# A nanobody against archaeal CutA

The target is CutA, a divalent-cation tolerance protein from Archaea. Its site combines parts of two helices, a stretch of strands and the adjoining loops, and the binder is a 123-residue nanobody that reaches it with all three CDR loops.

Target sequence: MRLVYITARNSAEAKKISGHLLKKKLAGCVNIFPVESMYWWDGEMQEDVEFVLLVKTANDNFERIEKAVLEIHSYEIPAIYSWKVDKISRKYDEWISKNSS

Starting nanobody: QVQLQESGGGLVQAGDSLRLSCAASGRISDNYIAGWFRQAPGKEREFVAASHYDSEYADSVKGRFTISRNNAKNTVYLQMNSLKPEDTAVYYCVAYKPFQGSNVTRPERWKYWGQGTQVTVSS

Structure prediction before any mutation:
Amino acid sequence: MRLVYITARNSAEAKKISGHLLKKKLAGCVNIFPVESMYWWDGEMQEDVEFVLLVKTANDNFERIEKAVLEIHSYEIPAIYSWKVDKISRKYDEWISKNSS
Amino acid sequence: QVQLQESGGGLVQAGDSLRLSCAASGRISDNYIAGWFRQAPGKEREFVAASHYDSEYADSVKGRFTISRNNAKNTVYLQMNSLKPEDTAVYYCVAYKPFQGSNVTRPERWKYWGQGTQVTVSS
Repeated sequence: MRLVYITARNSAEAKKISGHLLKKKLAGCVNIFPVESMYWWDGEMQEDVEFVLLVKTANDNFERIEKAVLEIHSYEIPAIYSWKVDKISRKYDEWISKNSS
Repeated sequence: QVQLQESGGGLVQAGDSLRLSCAASGRISDNYIAGWFRQAPGKEREFVAASHYDSEYADSVKGRFTISRNNAKNTVYLQMNSLKPEDTAVYYCVAYKPFQGSNVTRPERWKYWGQGTQVTVSS
């Protein structure tokens, strides 16, 4: 199983992206939660609220997910990155693989 | 590159309705945020509405104004109902793709601006 981490500007964008990935069978499940973000913009430190999509998917889906997200993401340079899950319960891994292939 | 042109402004009476249109040149895909700002004489530019996958409104216009888009026509609309004299302003169509963040109310974050259309609401 692979986790893909994506940030979105608000809940509506996060849900749009989540639905897009699920309809394409690129995700078995997506967790969506708010985060506080701090970053530099125009020489000033910004504080904002964003939403994270934590995408649960098969290990070979990253490039397909990246392409699908870039088609609809509002950001010029969205954060999209991933890691492999080291240990996962067997039945959950099977369920994610079945629903993301 | 995007160029924006507003139309539909004019002189109306309090309580009237008016619909603004914004024609965009170049491609505005679904992932652009589109919106409206306004500027009354002697005041700073004020956020009115934004449209993307959802709609956001300034508190002063919520329930009276509705933003919408027709992406096939590359057009953004602002339906203004129950107009008040305090709605008198130049209305600007705006669009951008954000670098990051959710705050649409800051005018300096918006890359593309129309020339504006005057709306005057008489009492």

All structures and outcomes here are computed predictions of the interface, not measurements. Residues are numbered sequentially along each chain, without an antibody numbering scheme. Mutations are always in the nanobody, and each mutant is built on and compared with the working design, the best one so far.

## The helix end and the loop beyond it

What does N31L/K97T do? In CDR1, N31 rests on target I72 and hydrogen-bonds to the H73 backbone. In CDR3, K97 bonds to the backbone of target H73 and S74 and lies against E76.

The predicted effect is strongly negative. L31 touches target I72 and H73, and T97 bonds to E76, but both give up their backbone bonds. Leucine has no side-chain donor and threonine is short, which probably leaves the target's carbonyls poorly served.

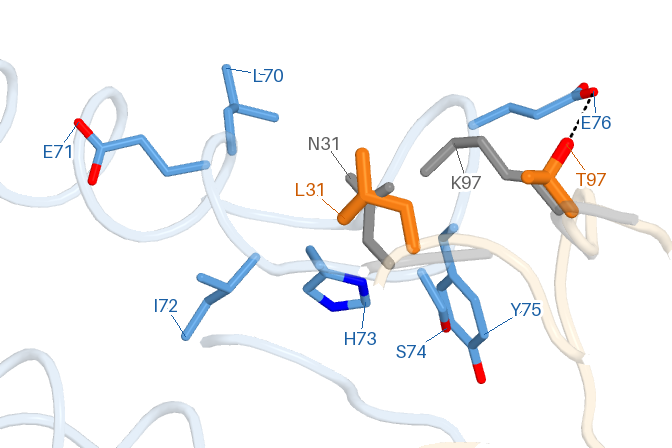
N31L/K97T beside target residues L70 to E76, with old side chains gray, new ones orange and the target blue. These views use one predicted model apiece and draw its polar contacts as dashes; a bond that most other predictions lack is treated as absent in the text.

How does N31R/F99L fare, changing N31 again along with CDR3's F99, which leans on target W41?

It ranks worse. R31 keeps the bond to target H73 and touches E71 and I72, while L99 leaves W41 for I77. The binder's H52 also loses target S74, and K97 its bond to H73. Losing the aromatic pairing with W41 is a plausible cost, though neither mutation is tested alone.

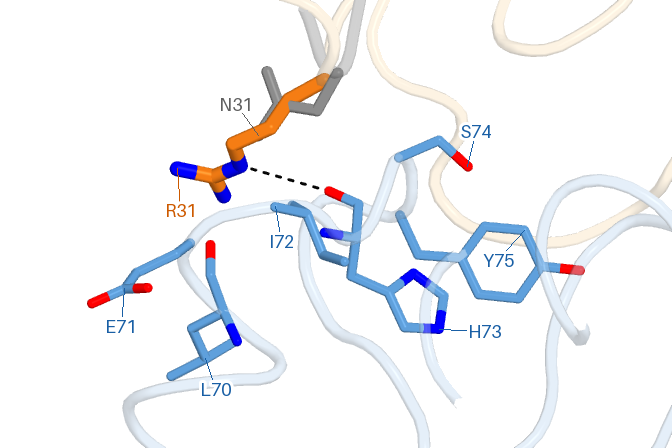
N31R with target residues L70 to Y75.

What follows from H52G/Q100F? CDR2's H52 sits against target E13 and S74. CDR3's Q100 nestles among target Y39, E50 and Y75, bonding to E50 and, through its own backbone, to Y39.

A large loss is predicted, and the model cannot place the nanobody reliably. There are no new contacts to read, but glycine removes a packing ring, and phenylalanine cannot supply the hydrogen bond to target E50.

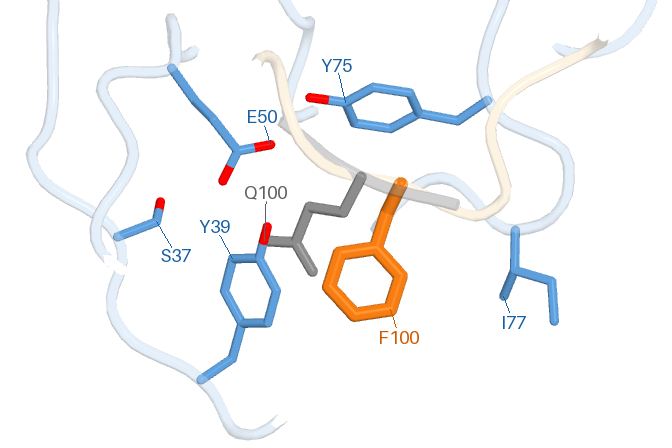
Q100F among target S37, Y39, E50, Y75 and I77.

What about K97R/N103L, which changes the lysine bonded to target H73 and S74 and a CDR3 asparagine that only grazes target D48?

This mutant is predicted to improve binding and becomes the working design. R97 keeps the lysine's contacts and adds a bond to the target's Y75 backbone, while L103 settles against D48. The binder's N31 gains a bond to the target E71 backbone, and S102 now packs against R9. Arginine's broad, donor-rich tip seems well suited to a run of carbonyls, though leucine may share the credit.

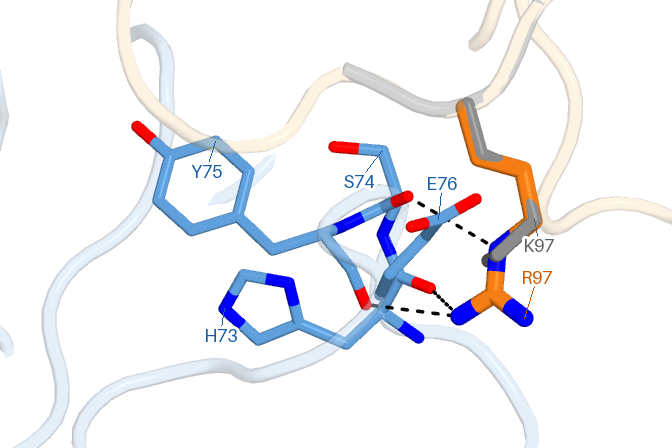
K97R beside target H73, S74, Y75 and E76.

## Around target R9 and the helix that follows

Where does I33Y/S102N lead? CDR1's I33 and CDR3's S102 both lie against target R9. S102 also hydrogen-bonds with R9, D48 and the V49 backbone.

It ranks far worse, with no dependable binding pose. Tyrosine may be too bulky beside target R9, but this mutant alone cannot separate that from the change at 102.

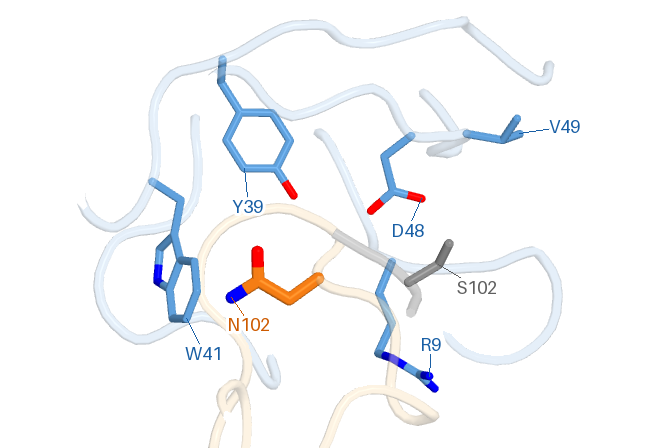
S102N overlaid on the working design's pose, with target R9, Y39, W41, D48 and V49.

What is the effect of Y53H/R97K? CDR2's Y53 covers target A12, E13 and K16 and bonds to the I72 backbone, while R97 holds the backbone from H73 to Y75.

The pair is predicted to destabilize the complex greatly, and its geometry is left uncertain. Histidine probably lacks the reach to cover one helix while bonding to the other, and lysine offers fewer donors than arginine.

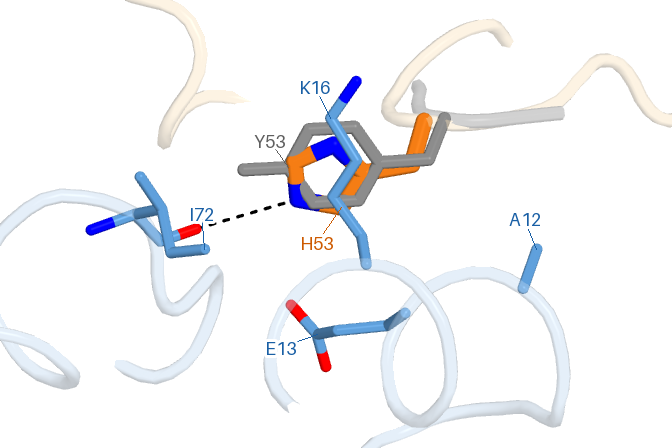
Y53H near target A12, E13, K16 and I72.

How does S102N/E108K compare? It replaces the serine between target R9 and D48, along with a CDR3 glutamate resting on target W41.

The result is a predicted gain, and both mutations join the working design. K108 stays on target W41 and forms a salt bridge with D42, so the charge reversal plausibly suits this acidic spot. N102 bonds to R9 and keeps a backbone bond to D48, though the V49 bond goes. The binder's H52 gains a bond to R9. Since N102 is accommodated here, I33Y looks the likelier cause of the I33Y/S102N loss.

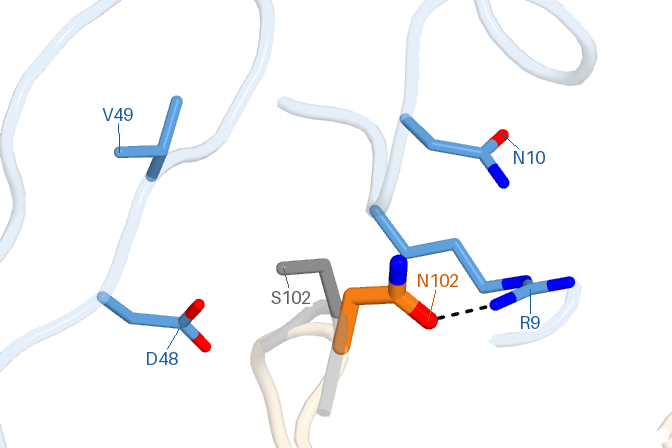
S102N with target R9, N10, D48 and V49.

What happens with E56D/R97K, given that CDR2's E56 forms a salt bridge with target R9 and R97 bonds along the H73 to Y75 backbone?

Binding is predicted to be severely impaired. D56 keeps the charge but makes no lasting contact, apparently too short to reach target R9. K97 misses the Y75 backbone, and the binder's N31 loses its bond to H73. Even conservative swaps can break contacts that depend on reach.

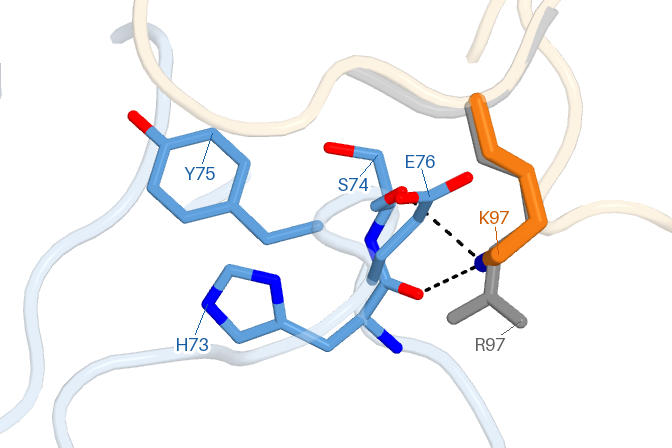
R97K against target H73, S74, Y75 and E76.

And S29R/R97K, which pairs that same change at the target's H73 to Y75 loop with one at a CDR1 serine that has no stable contact?

This mutant ranks much worse. R29 only brushes target E71, and the binder's N31 loses its E71 bond while gaining contact with H73. K97 again fails to bond to Y75, making it the common suspect.

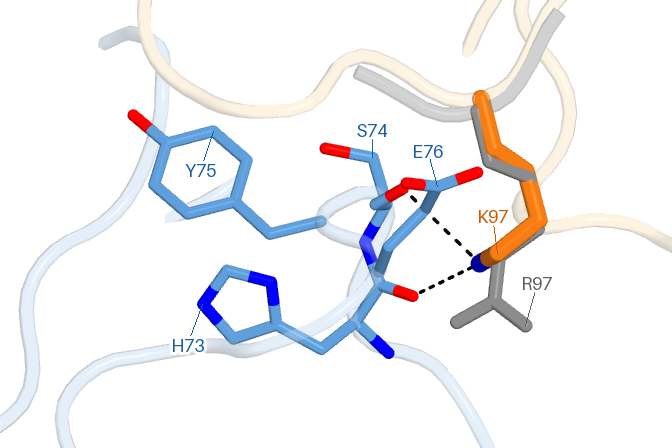
R97K and the target loop from H73 to E76.

## The strand face and the CDR2 contacts

What comes of L103V/R109F in CDR3? L103 lies on target D48, while R109 bonds to target Y39 and Q46 and rests on W41.

The predicted loss is large. V103 and F109 hardly reach D48 and W41, respectively, and the arginine's hydrogen bonds vanish. The binder's H52 loses its bond to target R9 and Q100 its bond to Y39, although I33 picks up S74. Hydrophobic bulk seems a poor substitute for a side chain that both packs and donates hydrogen bonds.

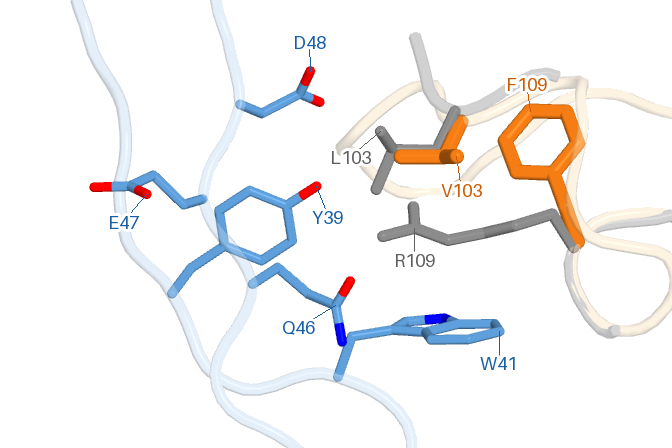
R109F/L103V with target Y39, W41, Q46, E47 and D48.

How does D54F/R97D turn out? In the working design, CDR2's D54 forms a salt bridge with target R9, bonds to N10 and touches A12. R97 bonds to the target backbone and lies against E76.

The effect is predicted to be strongly negative, and no trustworthy pose emerges. Both changes look chemically unfavorable: phenylalanine removes a partner for target R9, and aspartate brings negative charge toward carbonyls and E76.

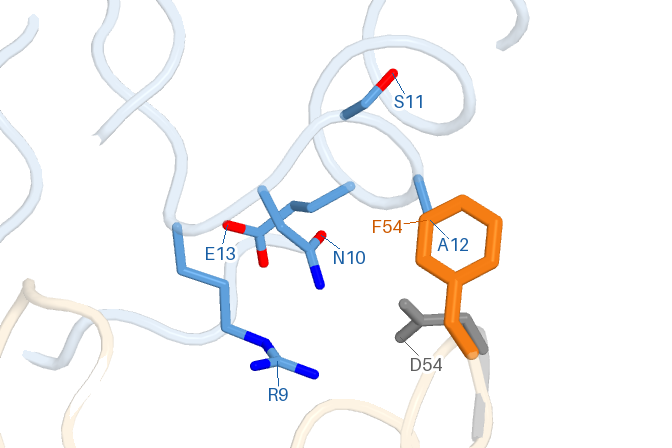
D54F superimposed on the working design's pose, near target R9, N10, S11, A12 and E13.

What does H52Y/R106S bring? H52 now bonds to target R9 and packs against R9 and E13, and CDR3's R106 bonds to target Q46.

It ranks far below the working design. Y52 keeps target E13, touches S74 and bonds to the I72 backbone, but abandons R9. S106 makes no persistent contact. The binder's F99 gains target I77, while Q100 loses its Y39 bond. The new contacts apparently do not repay those lost at R9, Q46 and Y39.

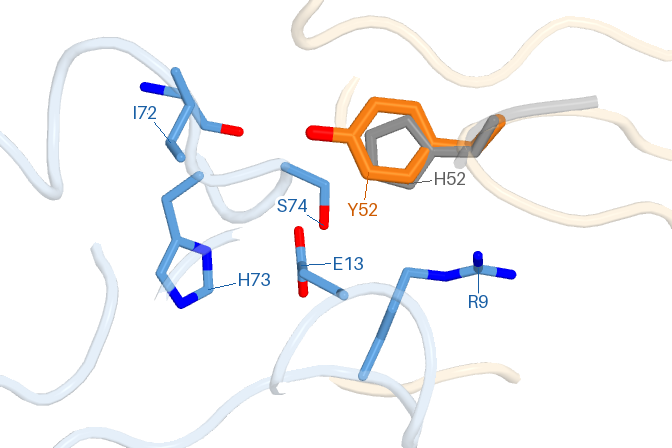
H52Y among target R9, E13, I72, H73 and S74.

What of L103I/R109Y, again replacing the leucine on target D48 and the arginine that engages Y39, W41 and Q46?

It is predicted to impair binding. Y109 packs on target W41 but bonds to neither Y39 nor Q46, and I103 only skims D48. The bonds from binder H52 to R9 and from Q100 to Y39 disappear again. The loss is milder than with L103V/R109F, perhaps because tyrosine keeps fuller contact with W41.

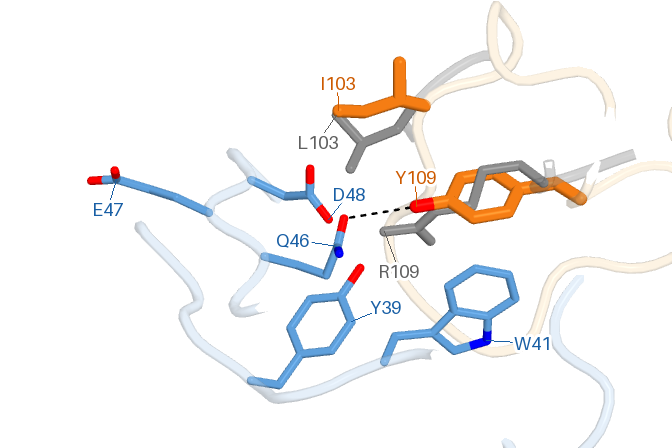
R109Y/L103I beside target Y39, W41, Q46, E47 and D48.

What if two positions return to their starting residues, as R97K/K108E? R97 bonds to the target's H73 to Y75 backbone, and K108 touches W41 and pairs with D42.

The complex is predicted to be much less stable. K97 keeps the bonds to target H73 and S74 but not Y75, and E108 keeps W41 but loses the salt bridge. Since N102 and L103 remain, this suggests that R97, K108 or both contribute substantially.

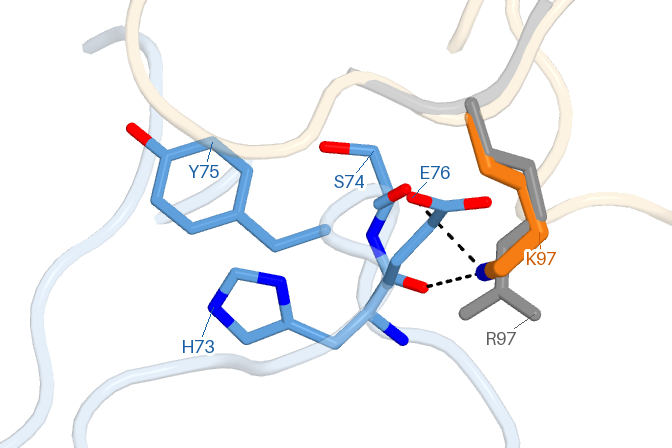
R97K alongside target H73, S74, Y75 and E76.

## The middle of CDR3 and its flanks

How does Y53K/G101H rank? Y53 spans target A12, E13, K16 and I72, while CDR3's G101 bonds through its backbone to target Y75.

It falls far behind, and the model settles on no convincing arrangement. Lysine removes a broad ring and brings positive charge near target K16. Histidine may crowd a spot, or disturb a loop shape, that suits glycine.

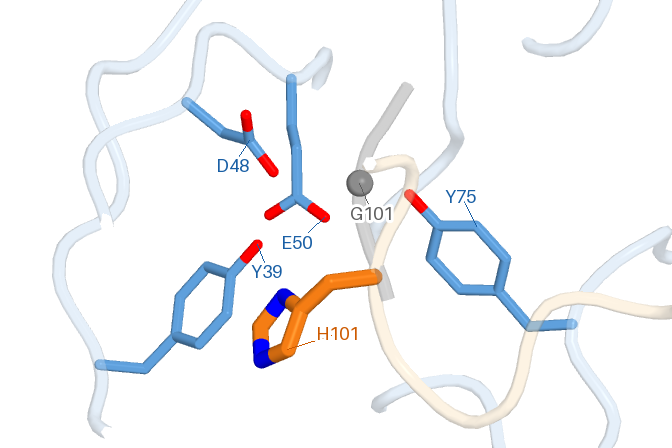
G101H near target Y39, D48, E50 and Y75.

What results from R97N/F99L, changing the arginine along the target's H73 to Y75 backbone and the phenylalanine on target W41?

A large loss is predicted. N97 bonds only to the target S74 backbone, and L99 again trades W41 for I77. Binder H52 and Q100 lose their bonds to R9 and Y39, while I33 gains S74. Asparagine is a donor, but is probably too short to span this loop.

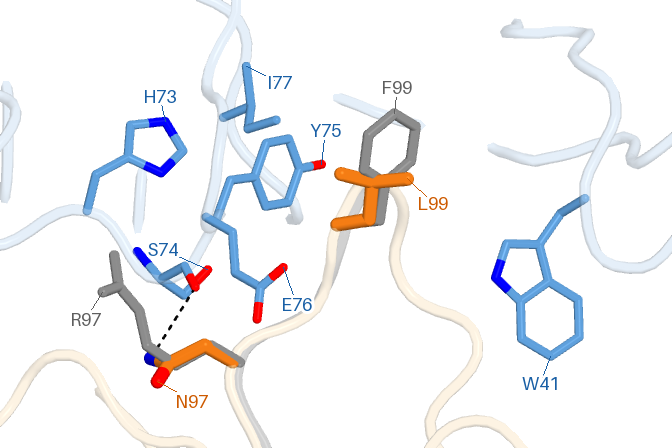
R97N/F99L with target W41 and H73 to I77.

What does N31G/G101K do? N31 rests on target I72 and bonds to the backbone of E71 and H73, while G101 bonds to target Y75.

The predicted effect is severely negative, with the pose unresolved. Glycine at 31 cannot make the side-chain bonds, and lysine at 101 may meet the same lack of room as histidine. Neither explanation is isolated.

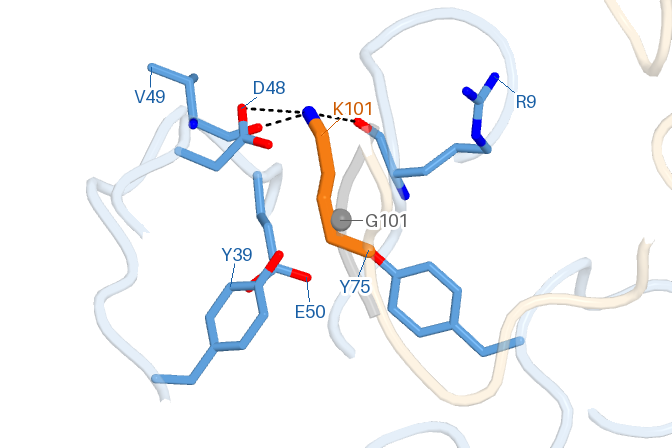
G101K among target R9, Y39, D48, V49, E50 and Y75.

## What CutA asks of a binder

The best design carries K97R/S102N/N103L/E108K and ranks better than the start. Its predicted interface is of moderate confidence.

Final nanobody: QVQLQESGGGLVQAGDSLRLSCAASGRISDNYIAGWFRQAPGKEREFVAASHYDSEYADSVKGRFTISRNNAKNTVYLQMNSLKPEDTAVYYCVAYRPFQGNLVTRPKRWKYWGQGTQVTVSS

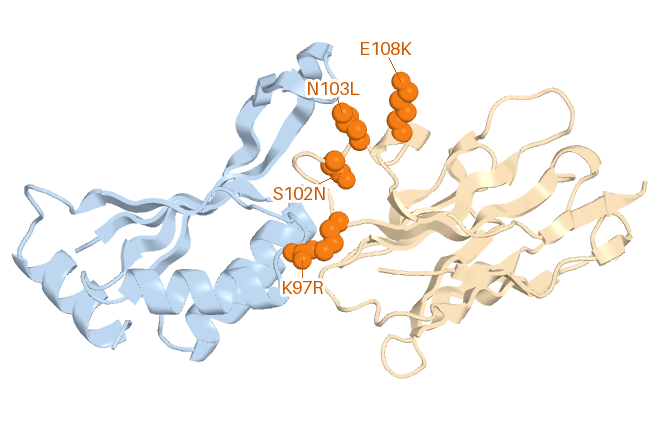
The whole final complex, with the target pale blue, the nanobody pale orange and the side chains that differ from the start as orange spheres.

Because mutations came in pairs, preferences at single positions are inferences. Along the target backbone from E71 to Y75, the predictions favor hydrogen-bond donors with the right reach: asparagine at binder position 31 and, most consistently, arginine at 97. Binder P98 supports this patch by packing on target S74 and Y75 and bonding backbone to backbone with E76.

Around target R9, they favor the binder's acidic D54 and full-length E56, the polar H52 and N102, and the compact I33. Binder Y53 supplies a broad ring against the neighboring helix.

On the strand face, they favor an aromatic F99 against target W41, a polar Q100 for E50 and a leucine at 103 against D48. Long, basic side chains suit the remaining positions: binder R106 for target Q46, K108 for D42, and R109 for Y39, W41 and Q46.

The predictions argue against shortening side chains that reach a polar partner, replacing hydrogen-bond donors with hydrophobic groups, putting acids at binder positions 97 or 108, and adding bulk at I33 or G101.